Designing a minibinder against an MmcQ/YjbR family DNA-binding protein

The target is an MmcQ/YjbR family DNA-binding protein from Bacilli.

Target sequence: MVTREKVFAFVEENYNVTPDYPWKTYSNYAALRHNNNEKWFGLIMDITKDKLGLTGYEKIDVLNLKVRKEFIGPLRQKKGIYQAYHMDKSNWVSINLSEVNSMNQIKDLVAESYELTM

Starting binder sequence: DILEEVEEKLENENLDKDDISEILMALLPVAGPEIKEKIDKVYDSLDELSAEELREIAKELLEEIKEEQ

Predicted complex (target, then binder):
Amino acid sequence: MVTREKVFAFVEENYNVTPDYPWKTYSNYAALRHNNNEKWFGLIMDITKDKLGLTGYEKIDVLNLKVRKEFIGPLRQKKGIYQAYHMDKSNWVSINLSEVNSMNQIKDLVAESYELTM
Amino acid sequence: DILEEVEEKLENENLDKDDISEILMALLPVAGPEIKEKIDKVYDSLDELSAEELREIAKELLEEIKEEQ
Repeated sequence: MVTREKVFAFVEENYNVTPDYPWKTYSNYAALRHNNNEKWFGLIMDITKDKLGLTGYEKIDVLNLKVRKEFIGPLRQKKGIYQAYHMDKSNWVSINLSEVNSMNQIKDLVAESYELTM
Repeated sequence: DILEEVEEKLENENLDKDDISEILMALLPVAGPEIKEKIDKVYDSLDELSAEELREIAKELLEEIKEEQ
């Protein structure tokens, strides 16, 4: 299963990025920012799963990634990918990390989000 | 002071929608229940409004929060 720590390890290894925690009240909300312009390319939130429209109130880690508008529909058909929570739904998706088996399943989406936000 | 920080950020006319999303998250903990509901509705409308429209809405919400204090 993918954890936020595996995502953090991936972005540190590939982009030399460490997470930023800009909200004191939401102390586990982690922003993944470009080093040169501080724009988000990823956001991890610990939210209850009902925020994604799922049944139940279990806490999950969600990763928001920017994607191309034309891919929103197809991506939201995939297991674990949902309408974005707290981001522009026409440019972002939310990924329930507990539904992802390995970083290999999402690494290309992370890379695309990084490139789209340069 | 979070309200002063947000007010300064909102004077930037070049904020994008991702910047507005970040600002709205900073306001949620200090907003009363009625204003929290308004912020939730703004999040639901991020794809329907321009960044400038969202910036103006965030300014209005900030002033409402100040009046609650």

All structures and binding changes described here come from computational prediction, not laboratory measurement.

1. What does D19→W/M25→F do to the starting binder, whose D19 forms a salt bridge with target K39 and whose M25 rests against target W23, Y29 and H86? Prediction: The mutant underperforms in silico. W19 lies against target R33, E38 and K39, while F25 reaches target L43 and M45 but leaves W23. Binder E22 also loses target W23, so the added bulk may shift the helix.

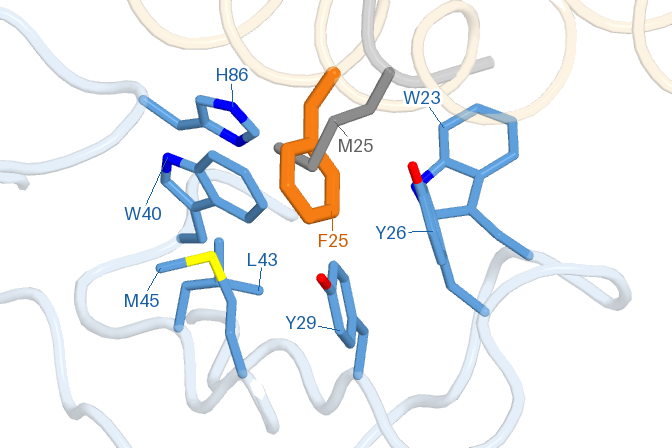
M25→F, with the old side chain gray, the new one orange, and target residues including W23, L43 and M45 blue. Each close-up shows one of several predicted models, with close polar atoms joined by dashes; the description keeps to bonds found in a majority of the models.

2. How does S21→G/K59→M fare, given that binder S21 hydrogen-bonds to the backbone of target H86 and binder K59 has no consistent partner? Prediction: It is expected to impair binding. The mutant cannot be placed reliably on the target, so contacts offer no explanation, though glycine may destabilize helix 2.

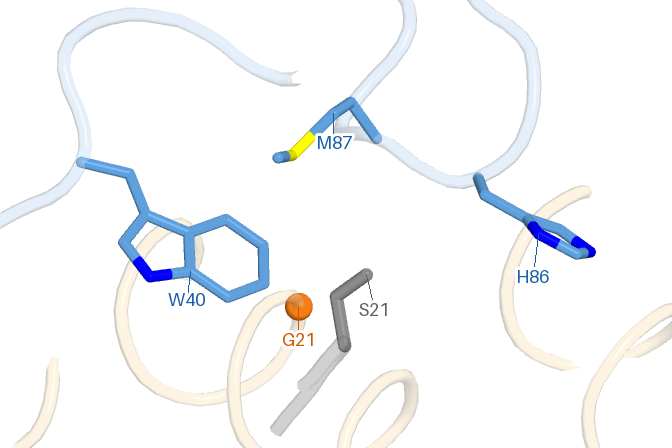
S21→G near target W40, H86 and M87.

3. Binder P29, in helix 2, touches target T25 and Y26, while binder L46, in helix 3, touches target M87 and D88. What follows from P29→A/L46→M? Prediction: The mutant greatly outperforms the start in silico and becomes the incumbent. A29 nestles against target W23 and Y26, and its backbone hydrogen-bonds to target T25; M46 stays on target D88. Removing proline's ring may free the backbone to bond, although neither substitution is tested alone.

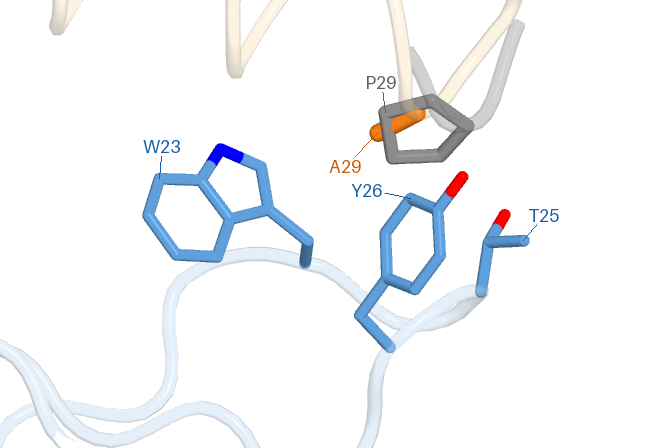
P29→A near target W23, T25 and Y26, with the old binder overlaid on the new pose.

4. What about E22→S/A26→V, where binder E22 pairs with target R33 and both touches and hydrogen-bonds to target W40, and binder A26 grazes target W23? Prediction: The pair is predicted to impair binding severely. S22 keeps only its packing against target W40, and V26 gains nothing. Serine may cover that ring poorly, and both new residues generally suit helices less well than the old.

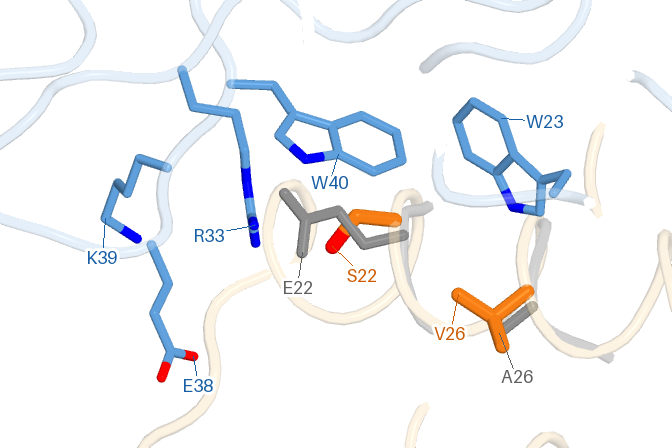
E22→S/A26→V beside target W23, R33 and W40.

5. Binder M25 now lies among target W23, Y26 and Y29, and binder L28 also meets that Y26. How does M25→L/L28→Y compare? Prediction: It underperforms the incumbent in silico. L25 trades target Y26 for W40, L43 and H86, and Y28 adds target H86. Binder K17 loses its salt bridge to target D88, a cost that may outweigh the wider packing.

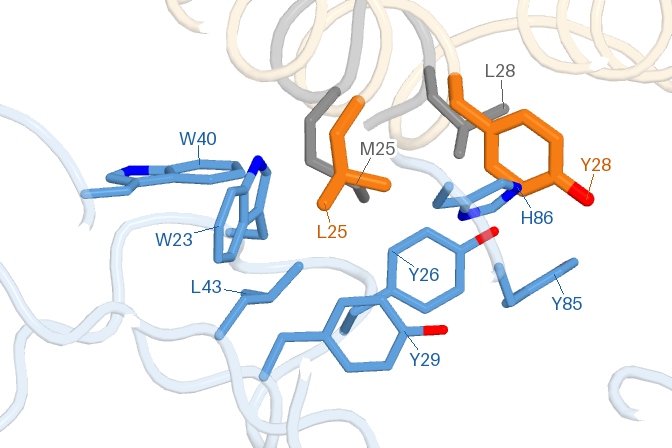
M25→L/L28→Y among target W23, Y26, W40 and H86.

6. What happens with E22→I/A29→L, which replaces the glutamate on target R33 and W40 and the alanine on target W23, T25 and Y26? Prediction: In silico, it underperforms by a wide margin. I22 contacts target W23, W40 and M87, but L29 retains only target Y26 and lacks the backbone hydrogen bond. Binder M25 and L28 both leave that tyrosine, suggesting that leucine at 29 crowds the loop, though I22 may share the blame.

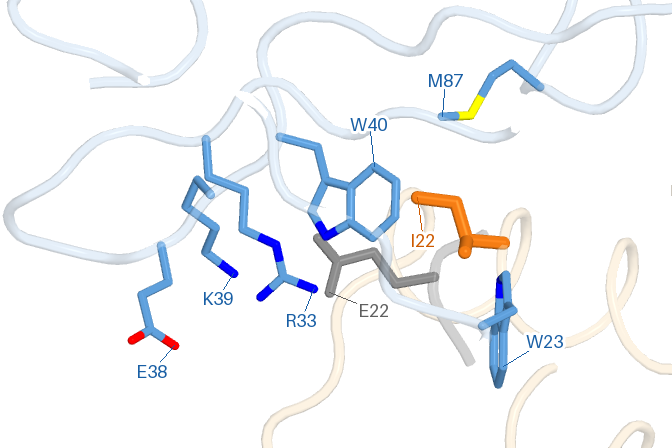
E22→I with target W23, R33, W40 and M87.

7. How does M25→H/D47→S do, given that binder M25 touches target W23, Y26 and Y29 and binder D47 only skims target D88 and S90? Prediction: It is predicted to improve binding, and both substitutions join the incumbent. H25 sits among target W23, W40, L43 and H86 and hydrogen-bonds to the H86 backbone, while S47 remains peripheral. Histidine plausibly suits this pocket by combining a flat ring with a polar nitrogen.

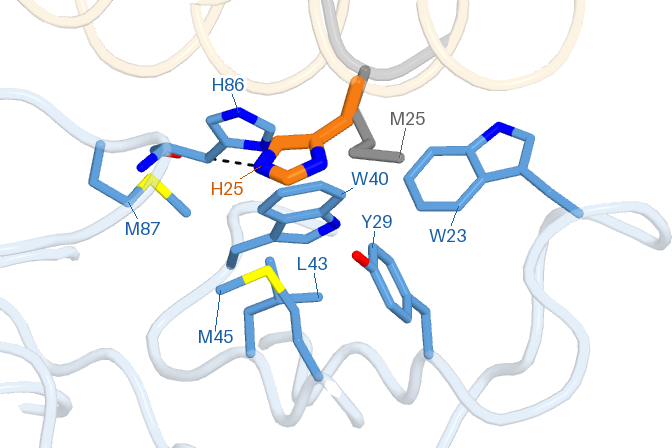
M25→H among target W23, W40, L43 and H86.

8. Binder L28 now leans on target H86. What does L28→F change? Prediction: The mutant ties in silico and is not kept. F28 touches target Y26 as well as H86, but binder K36 loses a hydrogen bond to that tyrosine, so gain and loss may cancel.

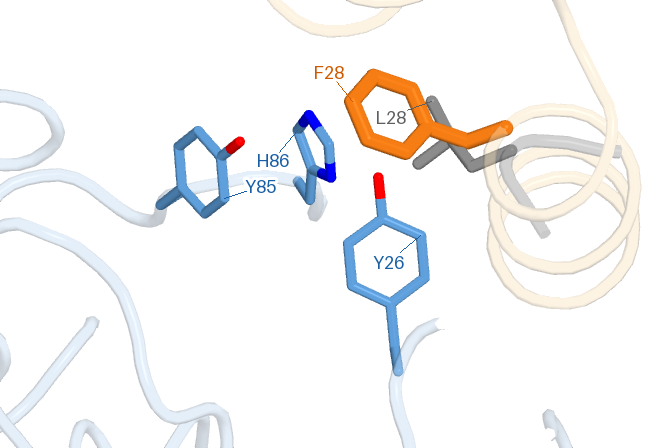
L28→F beside target Y26, Y85 and H86.

9. In the binder's helix 3, D40 hydrogen-bonds to target H86 and D44 forms a salt bridge with target K89. What comes of D40→S/D44→L? Prediction: It is predicted to impair binding sharply. No dependable bound arrangement emerges. Removing both acids may cost this helix its polar anchoring, but their separate roles are unresolved.

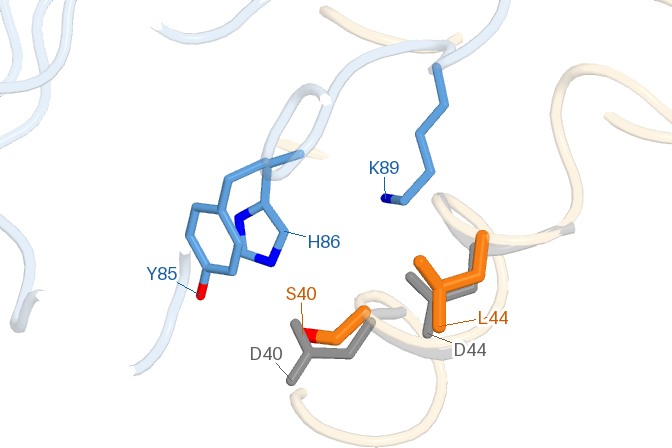
D40→S/D44→L overlaid on the earlier design's pose, near target Y85, H86 and K89.

10. Binder Y43 rests on target H86 and M87. What if Y43→F removes its hydroxyl? Prediction: The mutant outperforms the incumbent in silico and replaces it. F43 keeps the same partners, so the contacts do not explain the gain. Perhaps the hydroxyl is costly to bury here.

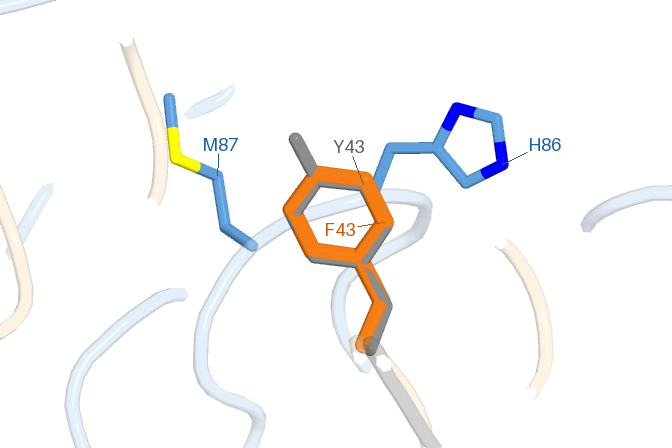
Y43→F against target H86 and M87.

11. What does E22→V do alone, with binder E22 still pairing with target R33 and lying on target W40? Prediction: Modelled binding is about unchanged, and E22 stays. V22 gives up the salt bridge but still meets target W40, and binder A26 settles against target W23. The charge appears dispensable here, perhaps because nonpolar packing compensates.

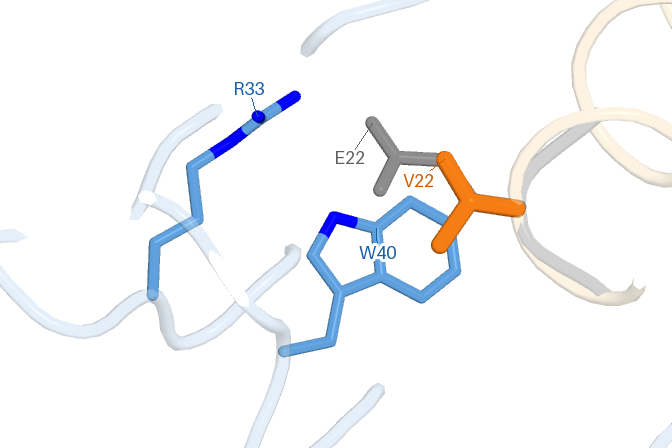
E22→V beside target R33 and W40.

12. How does D44→Q fare, neutralizing the binder's salt-bridge partner for target K89? Prediction: It matches the incumbent in silico and is not adopted. Q44 only brushes that lysine, suggesting that the bridge contributes little. The earlier D40→S/D44→L result may therefore reflect losing D40 or introducing leucine.

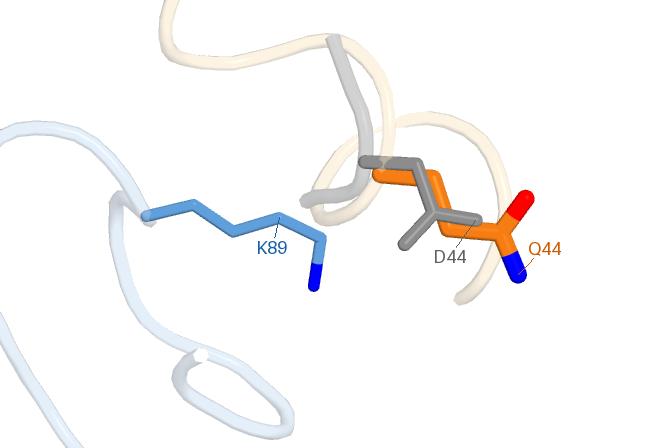
D44→Q near target K89.

13. Binder H25 contacts target W23, W40, L43 and H86, bonding to the H86 backbone. What does reverting it with H25→M do? Prediction: The reversion is predicted to impair binding. M25 touches target W23, Y29, W40 and H86, but loses L43 and the hydrogen bond. This isolates a benefit of histidine, probably its polar bond, which phenylalanine and leucine side chains cannot supply either.

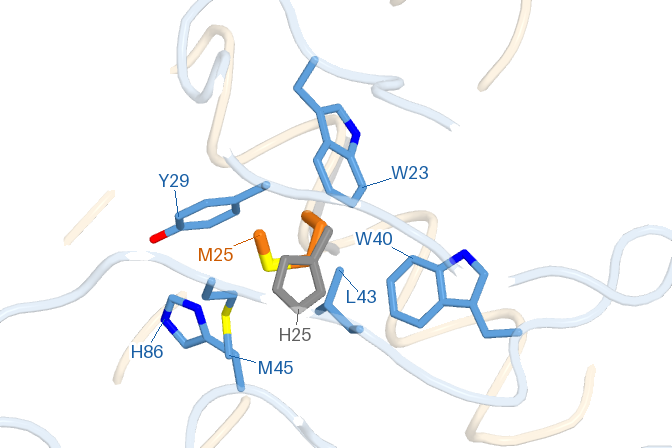
H25→M among target W23, Y29, W40, L43 and H86.

14. What is the effect of A26→Y/F43→N, with binder A26 at the edge of target W23 and binder F43 on target H86 and M87? Prediction: The mutant underperforms in silico. The new tyrosine reaches target P22 and W23, but N43 loses target M87, and binder H25 no longer bonds to the target backbone. Either the missing ring at 43 or the added bulk at 26 could be responsible.

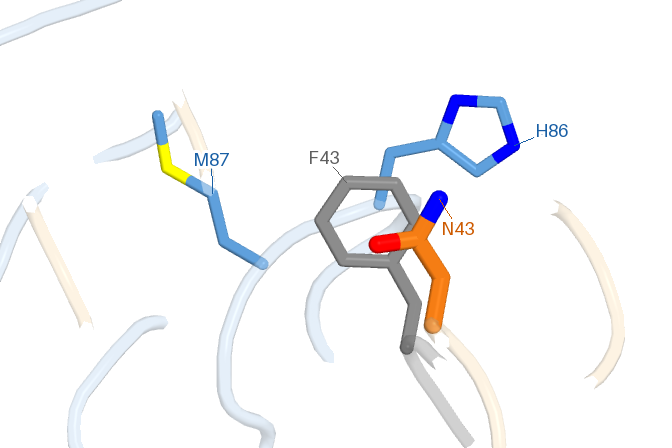
F43→N beside target H86 and M87.

15. Binder A26 has only marginal contact with target W23. How about A26→T? Prediction: Computed binding holds level, so alanine remains. T26 hydrogen-bonds to target W23, and binder L28 regains target Y26. The new bond may merely repay the cost of displacing water.

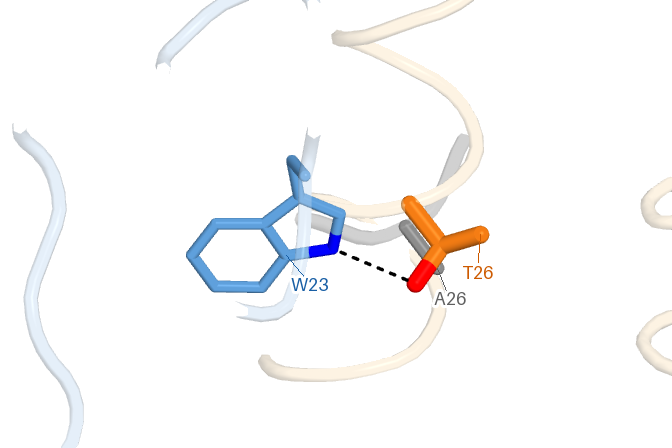
A26→T next to target W23.

16. What results from D19→T/S21→A, when binder D19 pairs with target K39 and binder S21 now scarcely reaches target M87 and D88? Prediction: The mutant draws even in silico and is set aside. T19 only grazes target K39, as A21 does target M87. Neither original side chain seems essential, although a new hydrogen bond from binder E22 to the backbone of target W40 may compensate.

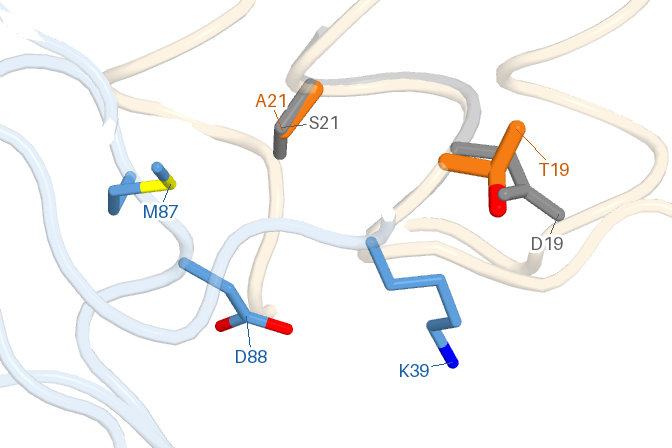
D19→T/S21→A near target K39, M87 and D88.

17. Binder K36 lies against target Y26, and binder D44 pairs with target K89. What does K36→R/D44→N bring? Prediction: Binding is predicted to stay much the same, and the incumbent stands. R36 hydrogen-bonds to target Y26 and N44 to target K89, so these conservative substitutions probably exchange comparable interactions.

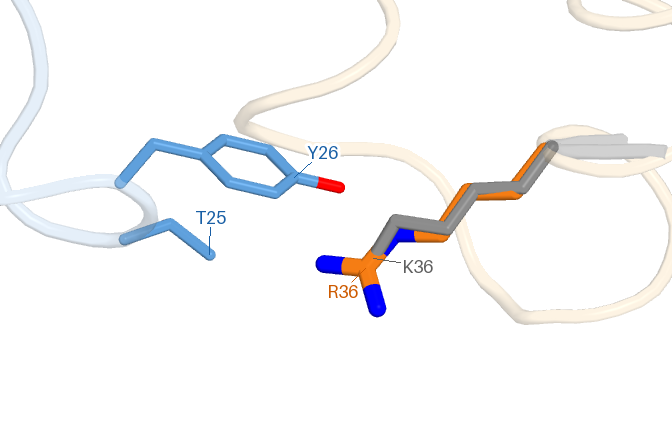
K36→R beside target T25 and Y26.

The best design is mutant 10, which carries M25→H/P29→A/Y43→F/L46→M/D47→S and far outperforms the start in silico.

Final binder sequence: DILEEVEEKLENENLDKDDISEILHALLAVAGPEIKEKIDKVFDSMSELSAEELREIAKELLEEIKEEQ

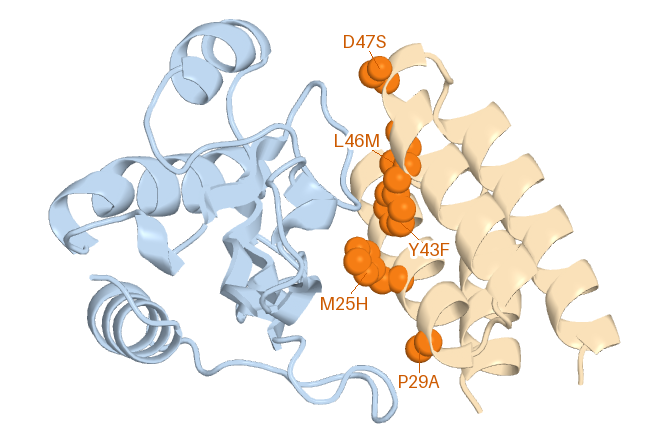
The final complex, with the target pale blue, the binder pale orange, and side chains that differ from the start as orange spheres.

The predictions favor a binder whose helices 2 and 3 fit closely against the target's aromatic loop residues. At binder position 25 they prefer histidine, which packs among target W23, W40 and L43 while bonding to the H86 backbone. At 43 they prefer phenylalanine over tyrosine against target H86 and M87. Alanine at 29, with its backbone bonded to target T25, and aspartate at 40, facing target H86, also appear favored, though that evidence comes from paired substitutions. Binder M46 and S47 are carried along without separate tests.

Salt bridges from binder positions 19, 22 and 44 each look replaceable, and extra contacts at 26 or 28 bring no predicted gain. The predictions argue against methionine at 25 and, less certainly, against purely nonpolar alternatives there, glycine at 21, serine or isoleucine at 22, proline or leucine at 29, asparagine at 43, and removing the acids at 40 and 44 together.